# Editing an antibody against a Paenibacillus DUF2187 protein

The target is a DUF2187 domain-containing protein from Paenibacillus: MYIFKGDVVRTRSGETGEITATWGVARAHAELRQDSDGRAVPIFQTEIVEVIRRGEPAKSKGRRHKA

The starting antibody Fv has heavy (HC) and light (LC) chains, each numbered sequentially: VH: QVQLVQSGAEVKKPGSSVKVSCKASGYNFNIATIHWVRQAPGQGLEWMGWIYPFIGQPQYNEKFKGRVTITADKSTSTAYMELSSLRSEDTAVYYCARLYRRDDYWGQGTTVTVSS VL: DIQMTQSPSSLSASVGDRVTITCKASQNIKKYLAWYQQKPGKAPKSLISSANKLQSGVPSRFSGSGSGTDFTLTISSLQPEDFATYFCQQHVNYPWTFGQGTKVEIK

Every structure and binding effect here comes from computation, not measurement.

## Loops from both chains

How would you describe the impact of HC I55A + HC Y100E + LC Y32M on binding? Strongly negative, most likely. In the starting design, HC I55 rests against target H29, P42, I43 and F44, LC Y32 lies against target R33 and G38, and HC Y100 only grazes the target. The variant yields no reliable pose, so lost packing is only a guess at the cause.

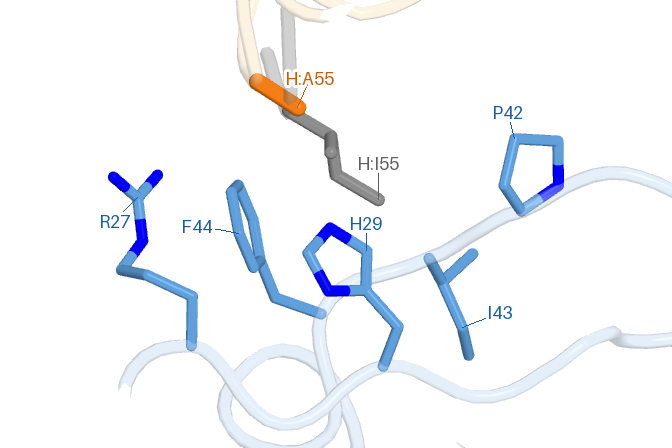
HC I55A, with the old side chain gray, the new one orange, and target R27, H29, P42, I43 and F44 blue. These views use one predicted model apiece and draw its polar contacts as dashes; the description keeps to bonds found in a majority of the models.

Does HC Y100E + LC V92D + LC Y94V strengthen the antibody's hold? No, predicted binding gets weaker. LC D92 adds a salt bridge to target R33, while HC E100 stays as peripheral as the tyrosine. LC V94 cannot make the old hydrogen bond to the target A40 backbone, and bonds to the target S36 and D37 backbone also disappear. Those losses may outweigh the new charge pair.

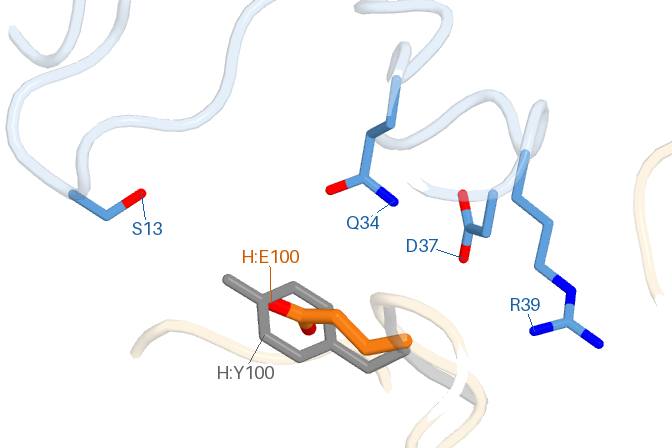
HC Y100E beside target Q34, D37 and R39.

Is the HC R102K + LC Y32E variant predicted to strengthen or weaken binding? To weaken it sharply. HC R102 lies along target S36 and D37, hydrogen-bonding to the S36 backbone. Lysine keeps its charge but has fewer donors, and glutamate removes the LC Y32 ring. With no dependable pose, neither edit can be singled out.

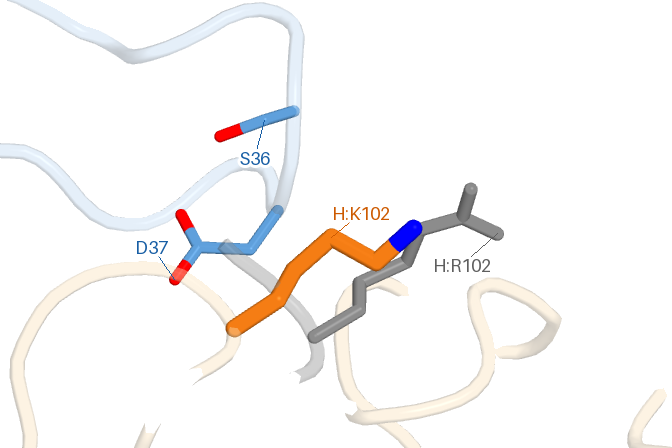
HC R102K with target S36 and D37.

## The target's strands and the loop around D37

Would HC T33Y + LC S50R compromise the hold on the target? Unlikely; the modelled hold tightens, and this variant becomes the incumbent. In CDR-H1, threonine touches only target V41, whereas tyrosine also covers P42 and hydrogen-bonds to E31. In CDR-L2, the arginine keeps a bond to the target D37 backbone, adds one to the D35 backbone and packs against D37 and G38. Both longer side chains reach more of the target, so either or both could be responsible.

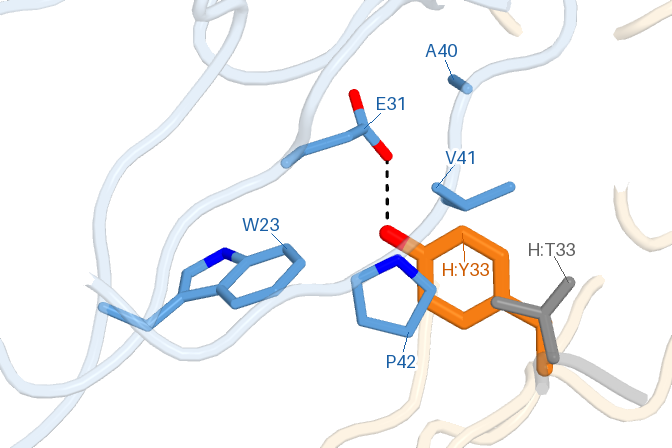
HC T33Y near target E31, V41 and P42, with the old binder overlaid on the new pose.

Does HC Y33F + HC Y52K + HC F54L render the antibody less effective? Yes, predicted binding falls. Without its hydroxyl, HC F33 has no bond to target E31. HC K52 trades contacts with target W23, H29 and P42 for a salt bridge to E47, and HC L54 gives up the ring's packing against target H29 and F44. The pose shifts, suggesting that these contacts help seat the heavy chain.

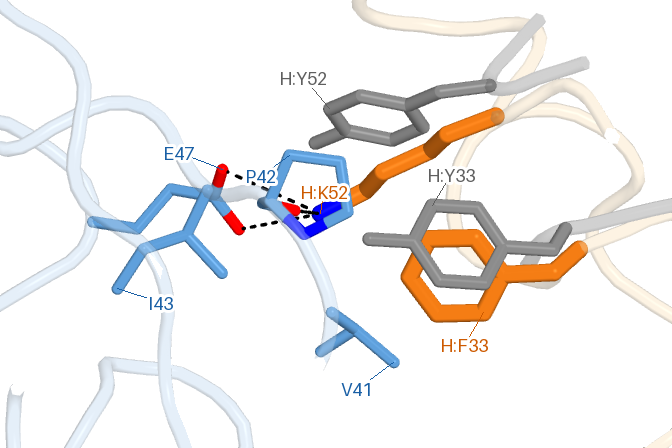
HC Y33F + HC Y52K near target V41, P42 and E47, with the old binder overlaid on the new pose.

## CDR-H3 and CDR-L3

Does the HC R101N + LC H91Y variant enhance binding? No, it reduces predicted binding. HC N101 bonds to target S36 and D37 in place of Q34. LC Y91 swaps histidine's bond to the target G38 backbone for bonds to R33 and the D37 backbone, while LC S49 loses its own bond to D37. These exchanges don't clearly explain the decline.

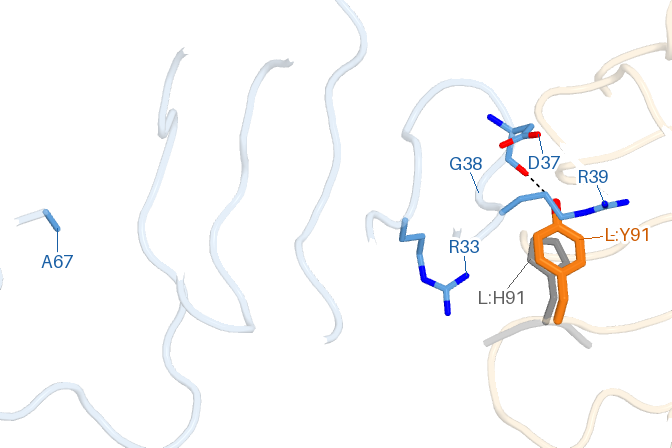
LC H91Y among target R33, D37, G38 and R39.

What impact would LC A34Q + LC S49H + LC H91W have on binding? A large negative one, most likely. LC H49 and LC W91 both pack against target R39, which LC Q34 still only brushes. However, the bond from LC 91 to the target G38 backbone goes, as do the contact of HC Y33 with target V41 and the bond from HC Y52 to target H29. The added bulk may disturb the fit across both chains.

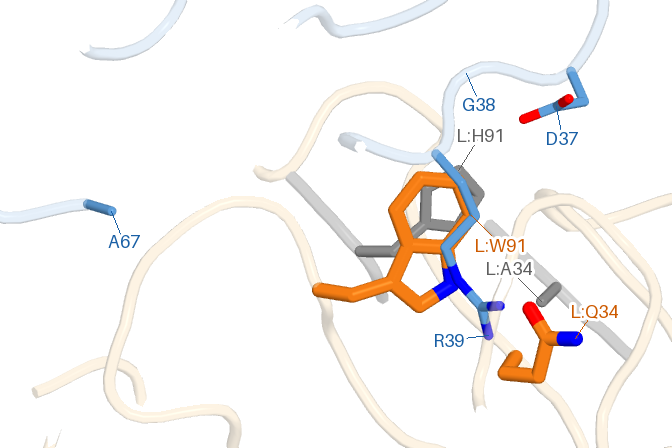
LC H91W + LC A34Q with target D37, G38 and R39.

Does HC Y100W + LC N93L + LC Y94I strengthen the hold? No, predicted binding gets much weaker. In the incumbent, HC Y100 touches target V41, LC Y94 hydrogen-bonds to target E31, and LC N93 has no lasting contact. Isoleucine cannot supply that bond, and tryptophan needs more room, but no trustworthy pose emerges to test either explanation.

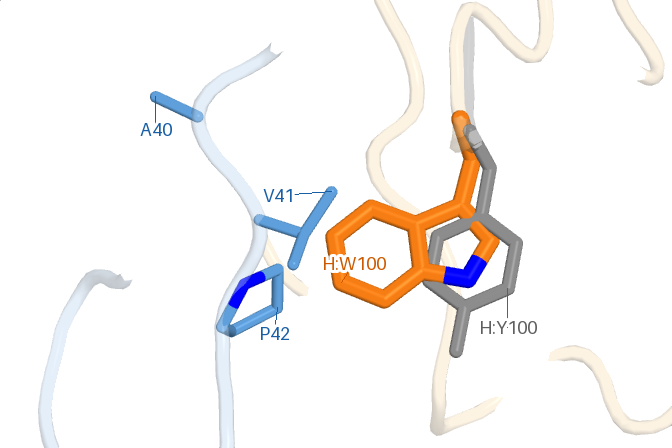
HC Y100W near target A40, V41 and P42, with the variant overlaid on the earlier design's pose.

## CDR-H2 and the surrounding contacts

Is HC F54G + LC V92K + LC N93T predicted to strengthen or weaken binding? To weaken it. Glycine strips away the HC F54 ring that lies against target H29 and F44, and neighboring HC Y52 loses its bond to H29. LC 92 keeps its backbone bond to target R33, and LC 93 still makes no regular contact. The missing ring is the likeliest cause, though it is not tested alone.

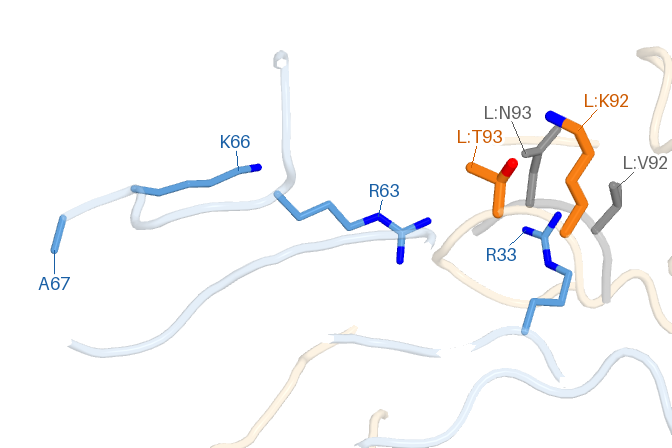
LC V92K + LC N93T with target R33, R63, K66 and A67.

Would HC Y52E + HC I55E + HC Q57F compromise the hold? Unlikely; predicted binding improves, and all three edits enter the incumbent. HC I55 only packs against target W23 and H29, but HC E55 also settles along G24 to A26 and hydrogen-bonds to the backbone of V25, A26 and R27. A carboxylate suits such a loop because it can accept bonds from several backbone NH groups at once. HC E52 bonds to target W23 instead of H29, and HC F57 packs against W23 where glutamine had no stable contact. The three edits share the credit.

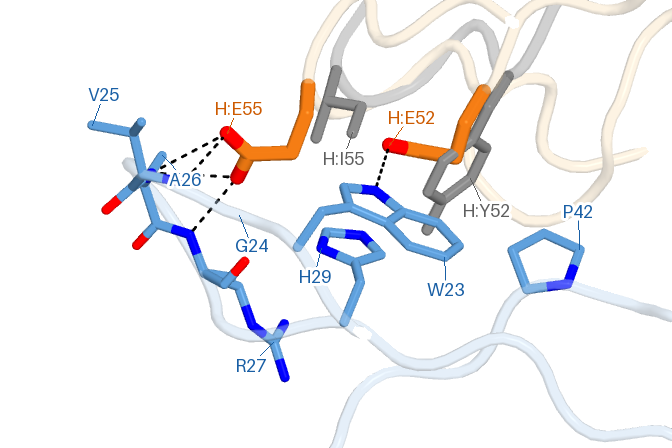
HC I55E + HC Y52E with target W23, the G24 to R27 loop, H29 and P42.

Does HC D104W + LC H91Y render the antibody less effective? No, it is predicted to be about equally effective, and the incumbent stays. HC W104 replaces a salt bridge to target R39 with packing against it. LC Y91 again reaches target R33, D37 and R39, and LC Y36 gains a hydrogen bond to R39. These contacts may offset the lost charge pair.

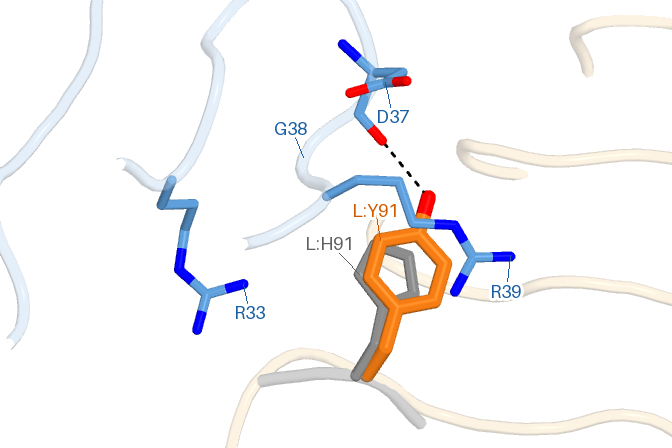
LC H91Y with target R33, D37, G38 and R39.

Does the HC Y33I + HC E55F variant enhance binding? No, it greatly reduces predicted binding. HC I33 still touches target V41 and P42 but loses W23 and E31. HC F55 cannot accept hydrogen bonds and leaves the target loop for F44. The pose shifts and HC E52 parts from target W23, suggesting that hydrophobic contact alone cannot replace these polar anchors.

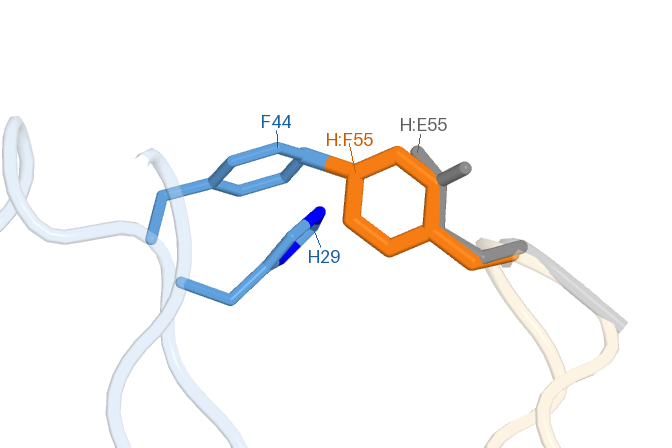
HC E55F near target H29 and F44, with the old binder overlaid on the new pose.

## The light chain around target R33 and G38

How would you describe the impact of HC Y33H + LC R50Q + LC H91I? Very negative for binding, most likely. In a shifted pose, HC H33 abandons the tyrosine's partners for target E47. LC Q50 keeps its packing but loses the bonds to the target D35 and D37 backbone, and LC I91 moves from target G38 to R33, R39 and A40. Disturbing both chains' footholds at once probably contributes.

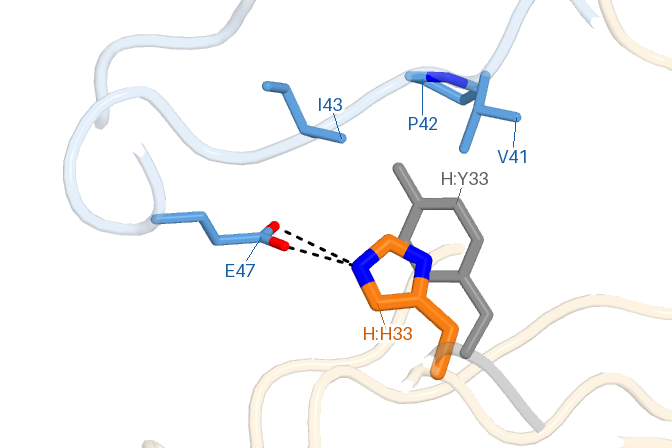
HC Y33H near target V41, P42 and E47, with the old binder overlaid on the new pose.

Does LC Y32E + LC R50N strengthen the hold? No, predicted binding gets far weaker. LC E32 keeps the tyrosine's partners, target R33 and G38, and adds a salt bridge to R33. The shorter LC N50 still touches target D37 and G38 but loses the bonds to the D35 and D37 backbone. The salt bridge apparently cannot repay the loss of those bonds, the aromatic ring, or both.

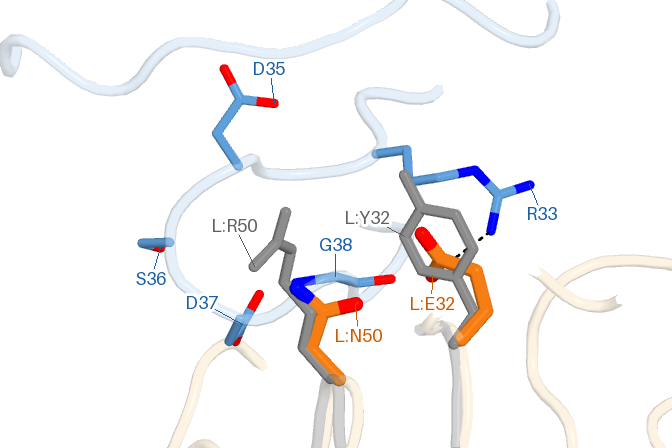
LC R50N + LC Y32E with target R33 and D35 to G38.

Is LC Y32R + LC Y94A predicted to strengthen or weaken binding? To weaken it severely. Arginine would put a positive charge beside target R33, while alanine removes the LC Y94 ring and its bond to target E31. Either could matter, but the variant has no credible pose to show which.

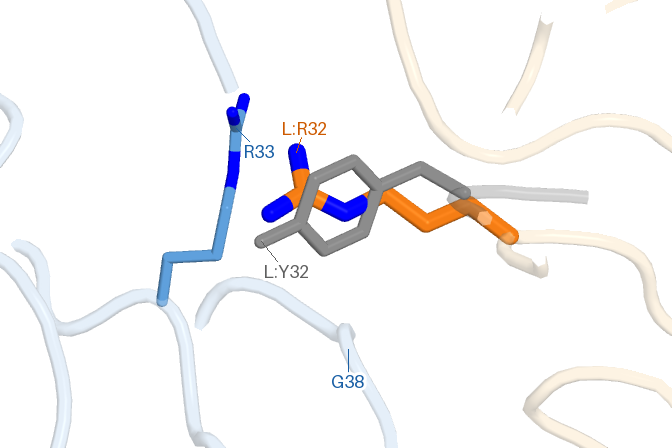
LC Y32R with target R33 and G38.

## What this target wants

The best design comes from the tenth step and carries HC T33Y + HC Y52E + HC I55E + HC Q57F + LC S50R. It is predicted to bind better than the start, with moderate confidence in its modelled interface.

Its sequence is: VH: QVQLVQSGAEVKKPGSSVKVSCKASGYNFNIAYIHWVRQAPGQGLEWMGWIEPFEGFPQYNEKFKGRVTITADKSTSTAYMELSSLRSEDTAVYYCARLYRRDDYWGQGTTVTVSS VL: DIQMTQSPSSLSASVGDRVTITCKASQNIKKYLAWYQQKPGKAPKSLISRANKLQSGVPSRFSGSGSGTDFTLTISSLQPEDFATYFCQQHVNYPWTFGQGTKVEIK

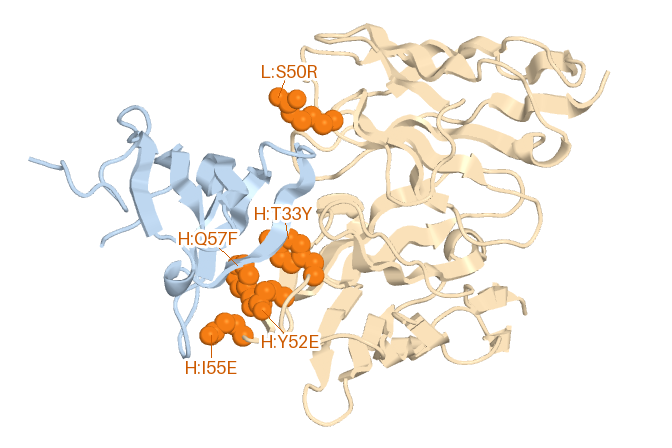
The whole final complex, with the target pale blue, the binder pale orange and side chains that differ from the start as orange spheres.

Every step combines edits, so preferences at single positions are inferences. On the heavy chain, the predictions favor tyrosine at 33, covering target V41 and P42 while bonding to E31. They favor glutamate at HC 55 for the backbone of target V25 to R27, an acceptor at HC 52 and a ring at HC 57 for target W23, and a ring at HC 54 against target H29 and F44.

On the light chain, they favor arginine at 50, reaching the target's D35 to G38 stretch, and tyrosines at 32 and 94, facing target R33 and E31 respectively. Target R39 appears to tolerate either aspartate at HC 104 or tryptophan there alongside LC Y91.

The predictions argue against stripping the aromatic rings at HC 33, HC 54, LC 32 and LC 94, shortening LC R50, or enlarging LC 34, 49 and 91 together. They also warn against giving up packing and hydrogen bonds for a salt bridge, since the variants that add one to target R33 or E47 all fare worse.